# A nanobody against a bacterial putative phage metallopeptidase domain

The surface covered by the nanobody ran from a group of strands, across an aromatic loop, to a largely hydrophobic helix. It belonged to a bacterial protein containing a putative phage metallopeptidase domain. All structures and binding outcomes here were model predictions, and experiments might show otherwise.

Target: MDVEPAPDIKKIMRHVLTRTPFDHVKASQITCMRSKGAKSRAYARIWSFPKIWQKALSHPPHYIIEVLAHHFDKLSDDDKIRTVIHELMHIPKNFSGALVPHRGRYHRIDRKTVEKMFQVYCANSKSQAPSIKQTKKFPMSNVQNFLNF

Starting nanobody, numbered sequentially along its chain: AVQLQASGGGFVQPGGSLRLSCAASGFTFGGYLVGWFRQAPGKEREFVSAILFRFGITYYADSVKGRFTISRDNSKNTVYLQMNSLRAEDTATYYCARVRMSDSDSGPRGGGEIVWGQGTQVTVSS

Predicted starting complex, target first:
Amino acid sequence: MDVEPAPDIKKIMRHVLTRTPFDHVKASQITCMRSKGAKSRAYARIWSFPKIWQKALSHPPHYIIEVLAHHFDKLSDDDKIRTVIHELMHIPKNFSGALVPHRGRYHRIDRKTVEKMFQVYCANSKSQAPSIKQTKKFPMSNVQNFLNF
Amino acid sequence: AVQLQASGGGFVQPGGSLRLSCAASGFTFGGYLVGWFRQAPGKEREFVSAILFRFGITYYADSVKGRFTISRDNSKNTVYLQMNSLRAEDTATYYCARVRMSDSDSGPRGGGEIVWGQGTQVTVSS
Repeated sequence: MDVEPAPDIKKIMRHVLTRTPFDHVKASQITCMRSKGAKSRAYARIWSFPKIWQKALSHPPHYIIEVLAHHFDKLSDDDKIRTVIHELMHIPKNFSGALVPHRGRYHRIDRKTVEKMFQVYCANSKSQAPSIKQTKKFPMSNVQNFLNF
Repeated sequence: AVQLQASGGGFVQPGGSLRLSCAASGFTFGGYLVGWFRQAPGKEREFVSAILFRFGITYYADSVKGRFTISRDNSKNTVYLQMNSLRAEDTATYYCARVRMSDSDSGPRGGGEIVWGQGTQVTVSS
């Protein structure tokens, strides 16, 4: 299994953060990685720096978004964005280094909740482009150019 | 049983080098933060260096930056600490330790207790 930095995923993440209510998320404290040859069926995972080790190292909370290249790279551009949104939803509002589980008493991370956030992302991307009024289905190639680095 | 086997300590002159090894048995390091700590007699155990084994991301105490290098070998399931430009104040028992990282698959149970290996003695003296 080979692991490498994923600057393309970092760019997607930053673009998402500017267009969604993830105000609590500190991009500088998230590392994006790509793995090849991993055995997992997942498209991506998020990892956190454990609290006991944060104390031992006097290190702030830190997260790692890992995309599993074999599965992730086959996704459409929109599904890549949905996948990144999914992983960001695991980050709690207090940015503590904990992970929000998929199901809780007062929250869900599932296809419906991810899609709601994706629609917020899309609406905010369209409102920023001058050509939204002319190109309703695919406003501005900027989004695609951003995703295709 | 989960075991961390630290080795490579020894006696060395100031300015010399040693390489410590920490090998895992019973589990793989892949989801772990693995680190080195040291303890001189009468002193508290202090952090030296750590690596996120899966990702190769490294951390160093200020006192060892530029002199020590932590690395890993996935095929041998082993972490190394290359110690260069050794000084008398580096004399200590060095301990390998691990703690599991939290991830979205394993849920909130990551970040359990630190597991300590046996120490290996490093003595820097003329």

The binder's CDR3 loop paired with the backbone of target I46 and S48, CDR2 covered the neighbouring strands, and framework residues met the helix. Each design was made from the running best, initially this nanobody, and compared with it. Residues not marked as the target's belong to the binder.

## R to V at position 100, G to V at position 112

In CDR3, R100 only grazed target P50, and G112 target I52. The design ranked worse. Both valines kept those marginal contacts, so the interface offered no explanation.

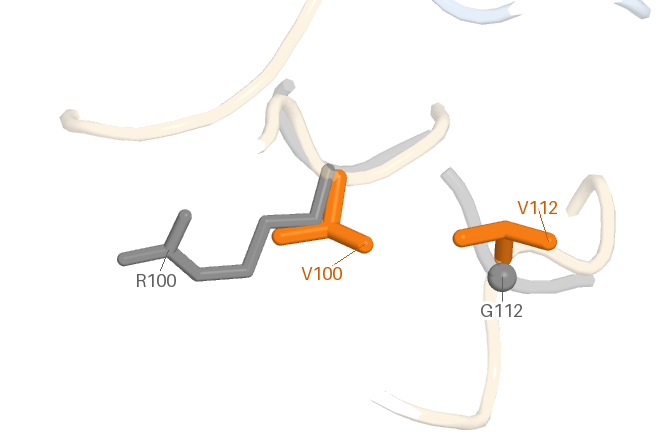
R to V at position 100 and G to V at position 112, with old side chains gray, new ones orange and target residues, absent here, blue. Here and below, any dashes link polar atoms that lie close in one sampled model; only those that persist from model to model count as bonds in the text.

## P to Y at position 108, I to L at position 114

P108 had no lasting partner, while I114 rested against target I52. This pair ranked better and became the running best. Y108 stayed free, but L114 reached both I52 and W53 on the target helix, and D105 gained a hydrogen bond to target S40. Leucine's shape may have suited the helix, though neither edit was tested alone.

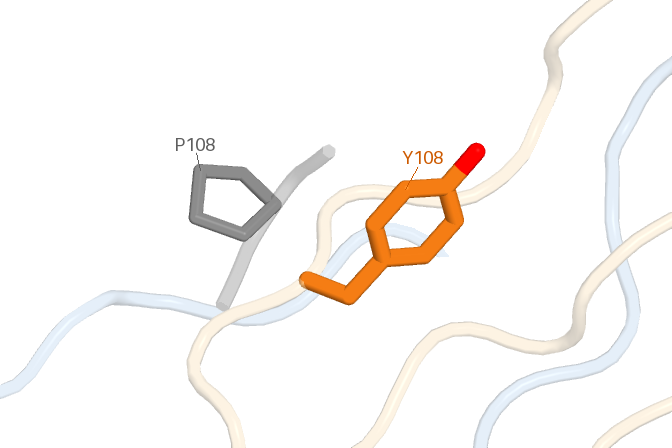
P to Y at position 108, with the old binder laid onto the new pose.

## A to M at position 50, F to V at position 55, S to R at position 104

A50 touched target W53, and F55 spanned target V3, M33, W47, I64 and E66. S104 hydrogen-bonded to target I46 and E87, against target H90. The result ranked far worse, and the binder could not be placed reliably. Crowding two small sites or stripping a broad aromatic contact could each have contributed.

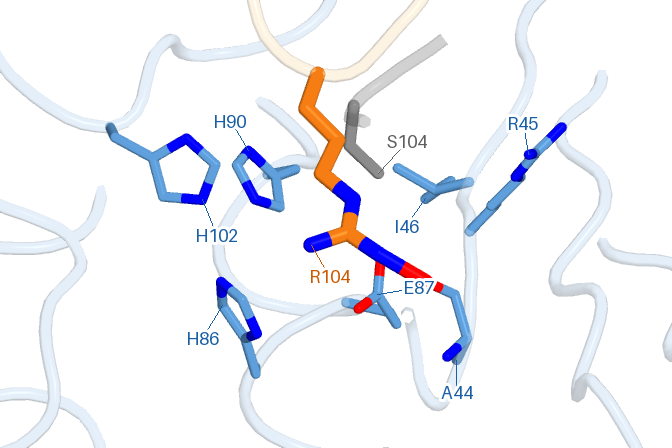
S to R at position 104, near target I46, E87 and H90.

## S to D at position 102, D to E at position 105

S102 paired with the backbone of target S48 and touched target L99; D105 bonded to target S40 and R45. The ranking hardly moved, and the edits were dropped. Some packing disappeared, but the hydrogen bonds and the salt bridge to target R45 survived, which probably explained the tolerance.

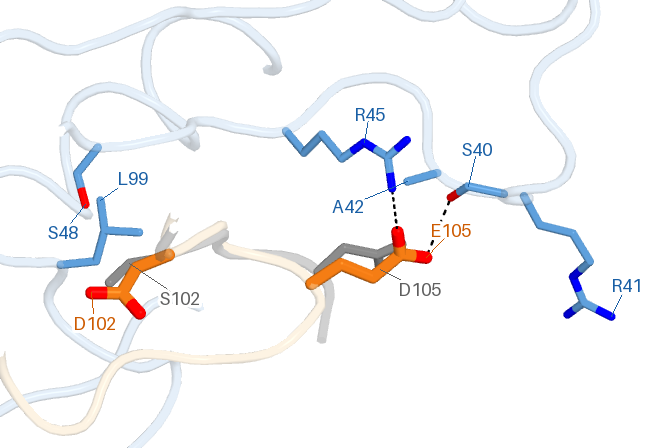
S to D at position 102 and D to E at position 105, with target S40, R45, S48 and L99.

## F to Y at position 55, G to F at position 56, S to Q at position 104

F55 covered the target's strands, G56 made no stable contact, and S104 bonded to target I46 and E87. Enlarging all three gave a design that ranked far worse. No dependable binding geometry emerged, leaving crowding only a guess.

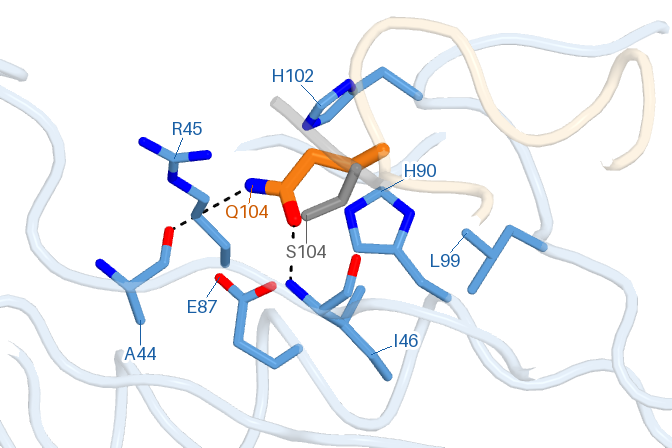
S to Q at position 104, beside target I46, E87 and H90.

## R to F at position 54, R to I at position 100, S to W at position 102

R54 formed a salt bridge with target E66, R100 brushed target W47 and P50, and S102 met target S48 and L99. The design ranked far worse. F54 lay against target M1, V3, W47 and E66, and W102 kept its backbone bond. Salt bridges vanished at both positions 54 and 105, plausibly part of the cost.

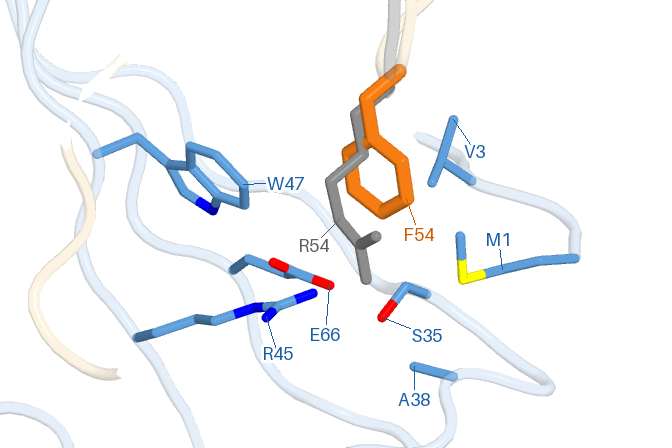
R to F at position 54, among target M1, V3, W47 and E66.

## G to D at position 56, R to N at position 100

G56 lacked a regular partner, and R100 only skimmed target W47 and P50. These edits ranked far worse. Contacts changed too little to explain it; altered loop shape or added net negative charge may have mattered.

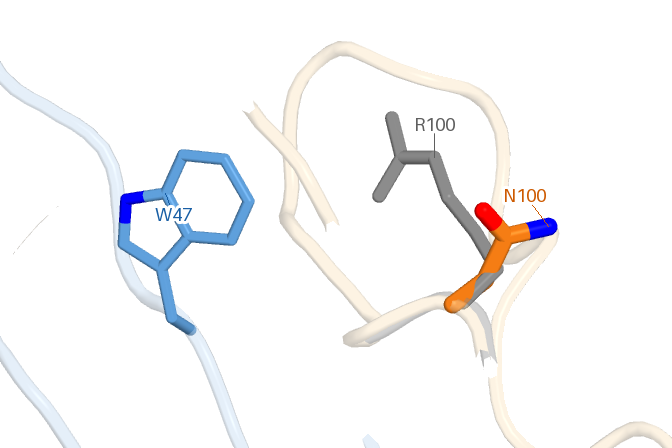
R to N at position 100, near target W47.

## R to K at position 100, S to F at position 104

R100 lay at the fringe of target W47 and P50, while S104 bonded to target I46 and E87. The combination ranked far worse. F104 contacted target H90, L99, V100 and P101 but lost serine's hydrogen bonds, and D105 released target S40. Hydrophobic packing apparently could not replace strand pairing, although the lysine may have shared the blame.

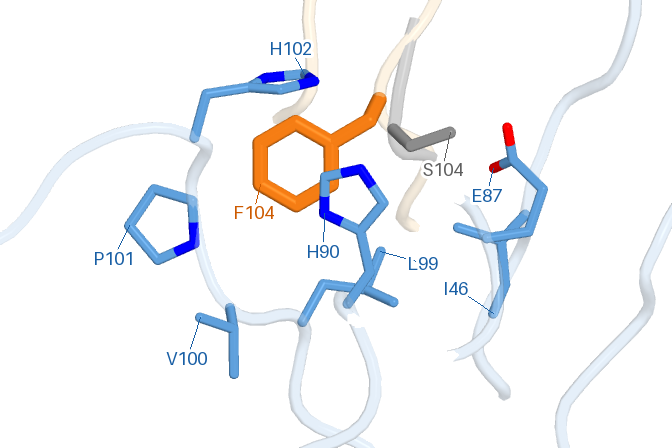
S to F at position 104, with target H90, L99, V100 and P101.

## G to N at position 31, L to V at position 52, D to S at position 103

G31 in CDR1 grazed target W47, D103 pressed against that ring, and L52 met target F49. The design ranked better, and all three edits were carried forward. N31 now leaned on target W47, V52 and S103 kept their partners, and L33 gained target P50 as F37 lost target W53. Neutral neighbours may have suited target W47 better than a carboxylate.

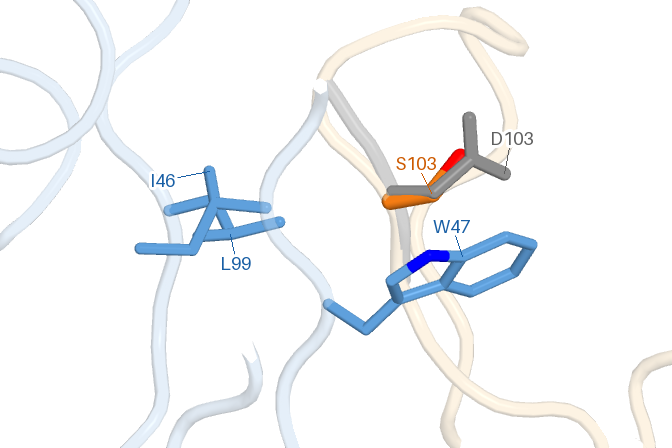
D to S at position 103, beside target I46, W47 and L99.

## R to V at position 54, D to L at position 105

R54 and D105 formed salt bridges with target E66 and R45, respectively. Their replacement ranked worse. L105 lay along target A42 and R45, but V54 scarcely reached target M1 and V3. Losing arginine's length and charge was a likely cost.

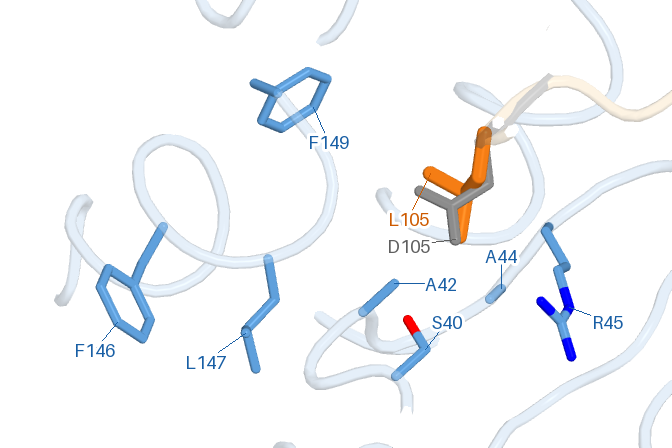
D to L at position 105, near target S40, A42 and R45.

## V to T at position 52, S to Y at position 102

V52 sat against target F49, and S102 met target S48 and L99. The design ranked worse. Y102 retained the backbone bond and moved onto target P50, which L33 lost. T52 brought a hydroxyl to target F49, perhaps a poor match for that nonpolar ring.

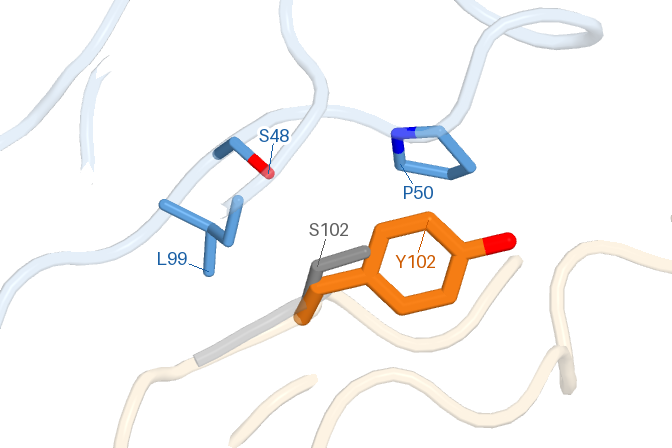
S to Y at position 102, with target S48, P50 and L99.

## V to T at position 52, S to Y at position 102, G to P at position 110

The same pair returned with an edit at G110, which lightly touched target P50. This version ranked far worse. P110 had no lasting contact, and Y102 kept only its backbone bond. Since proline alone distinguished the two designs, CDR3 probably needed glycine's backbone freedom here.

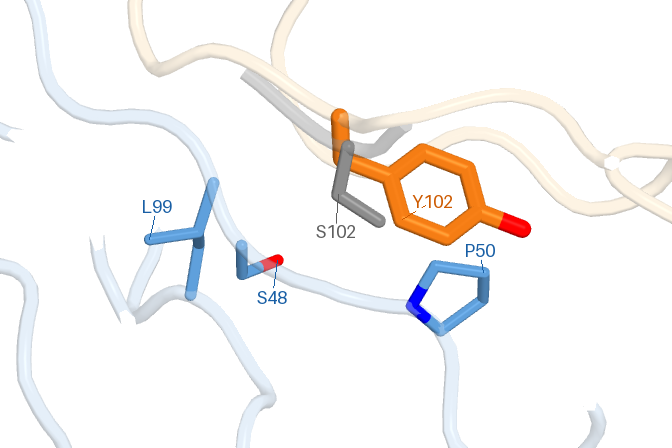
S to Y at position 102, beside target S48, P50 and L99.

## L to A at position 33, D to V at position 105

L33 bridged target F49, P50 and W53, while D105 paired with target R45. The edits ranked worse. A33 reached only target W53, and V105 touched target R45 without a salt bridge. Alanine likely left the hydrophobic centre underfilled.

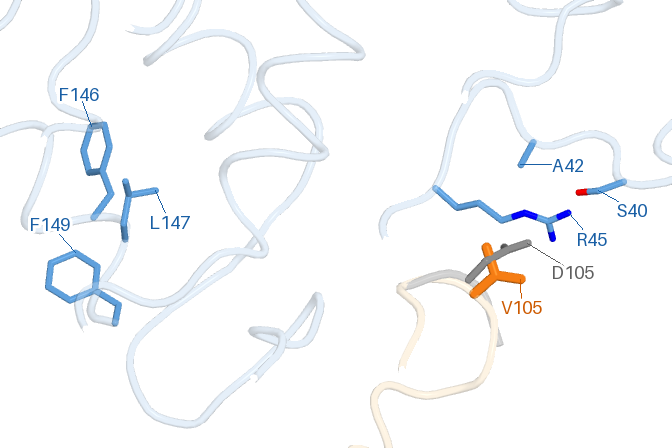
D to V at position 105, near target S40, A42 and R45.

## N to F at position 31, D to S at position 105, L to T at position 114

N31 contacted target W47, D105 target R45, and L114 target I52 and W53. Together the changes ranked worse. F31 and S105 kept their partners, minus the salt bridge. T114 hydrogen-bonded to target W53 but left target I52, and L33, A50 and V52 also lost contacts, suggesting a looser centre despite gains elsewhere.

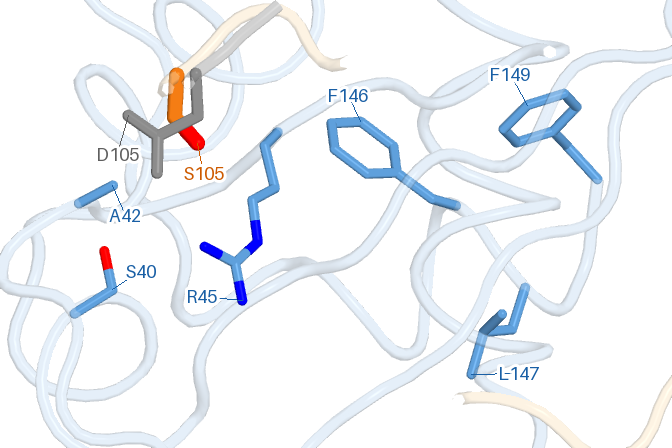
D to S at position 105, with target S40, A42 and R45.

## N to G at position 31, G to N at position 111

N31 rested on target W47, and G111 brushed target P50. The design ranked about level and was not kept. G31 only grazed the ring, and N111 had no stable partner, suggesting that N31's packing contributed little.

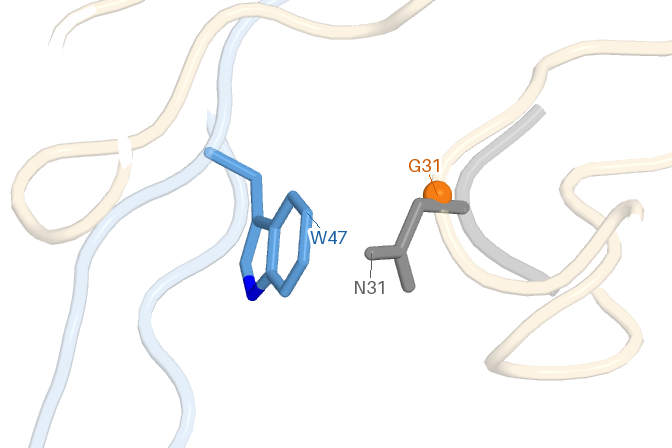
N to G at position 31, beside target W47.

## D to I at position 105, G to S at position 112

D105 held its salt bridge to target R45, and G112 skimmed target I52. Ranking better, this design became the running best. I105 lay against target R45, S112 remained marginal, and S102 gained packing with target S48. Isoleucine may have suited arginine's aliphatic stem, although S112 could have contributed. The earlier leucine and valine at position 105 were perhaps undone by their companion edits.

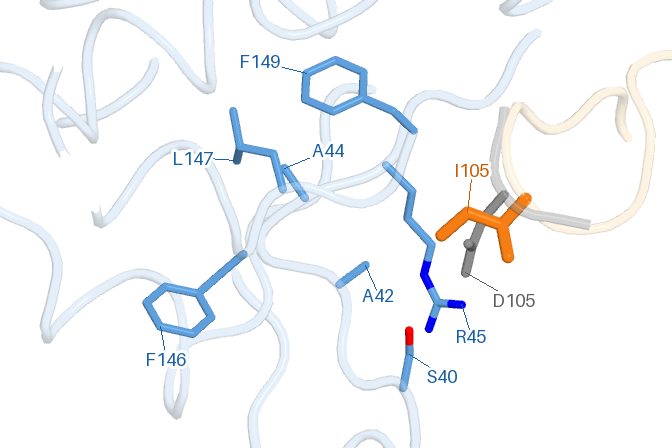
D to I at position 105, near target S40, A42 and R45.

## R to V at position 100, S to Y at position 103, Y to L at position 108

R100 grazed target P50, S103 touched target W47, and Y108 had no regular partner. The trio ranked far worse. Y103 added target R45, while S102 lost its packing with target S48. Extra bulk or the loss of R100 may have distorted CDR3.

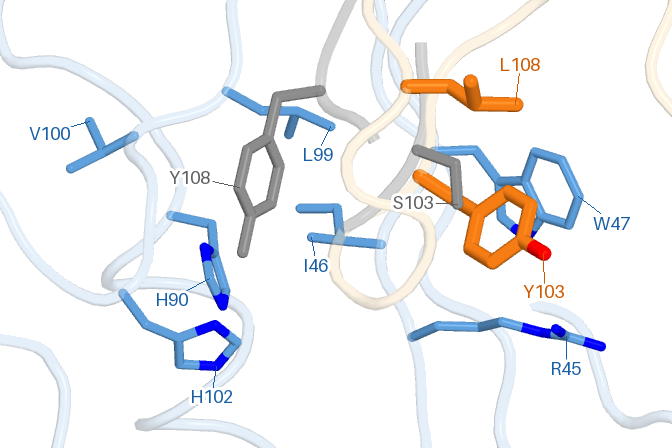
S to Y at position 103 and Y to L at position 108, with target R45, W47 and H90.

## V to G at position 99, Y to F at position 108, G to P at position 110

V99 nestled against target P50 and W53, Y108 was free, and G110 brushed target P50. The design ranked far worse. G99 hardly reached target W53, F108 and P110 made no lasting contact, and L33 and A50 lost packing. A central gap and a stiffened loop were both plausible causes.

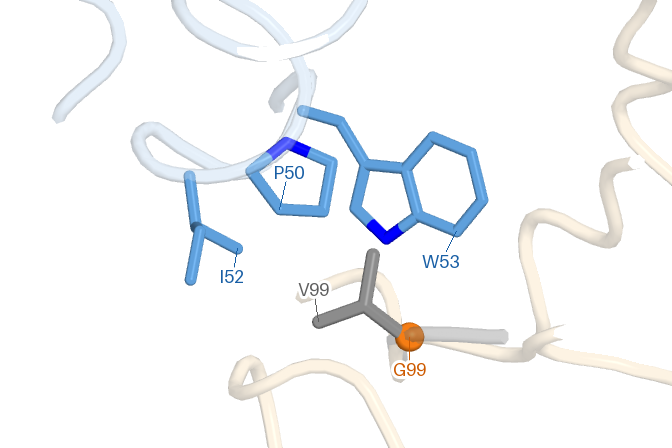
V to G at position 99, with target P50, I52 and W53.

## The accumulated edits

The best design overall carried N31, V52, S103, I105, Y108, S112 and L114. It ranked far better than the start, with a confidently predicted interface.

Final nanobody: AVQLQASGGGFVQPGGSLRLSCAASGFTFGNYLVGWFRQAPGKEREFVSAIVFRFGITYYADSVKGRFTISRDNSKNTVYLQMNSLRAEDTATYYCARVRMSSSISGYRGGSELVWGQGTQVTVSS

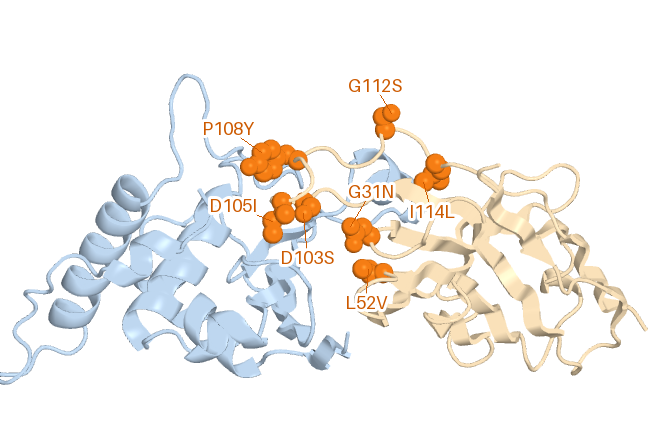
The final complex, with the target pale blue, the binder pale orange and side chains that differ from the start as orange spheres.

The predictions favored nonpolar cover for target F49, P50 and the adjoining helix, supplied by binder L33, F37, F47, A50, V52, Y59, V99 and L114. Over the strands, they favored aromatic F55, with R54 reaching target E66. In CDR3, small residues at positions 102 to 104 accompanied backbone pairing with target I46 and S48, while isoleucine at position 105 served without a salt bridge.

Designs fared poorly when they put bulky residues at positions 102 to 104, trimmed L33 or V99, replaced R54, F55, G56 or R100, or placed proline at position 110. Most of those edits came in groups, so their individual costs remained uncertain.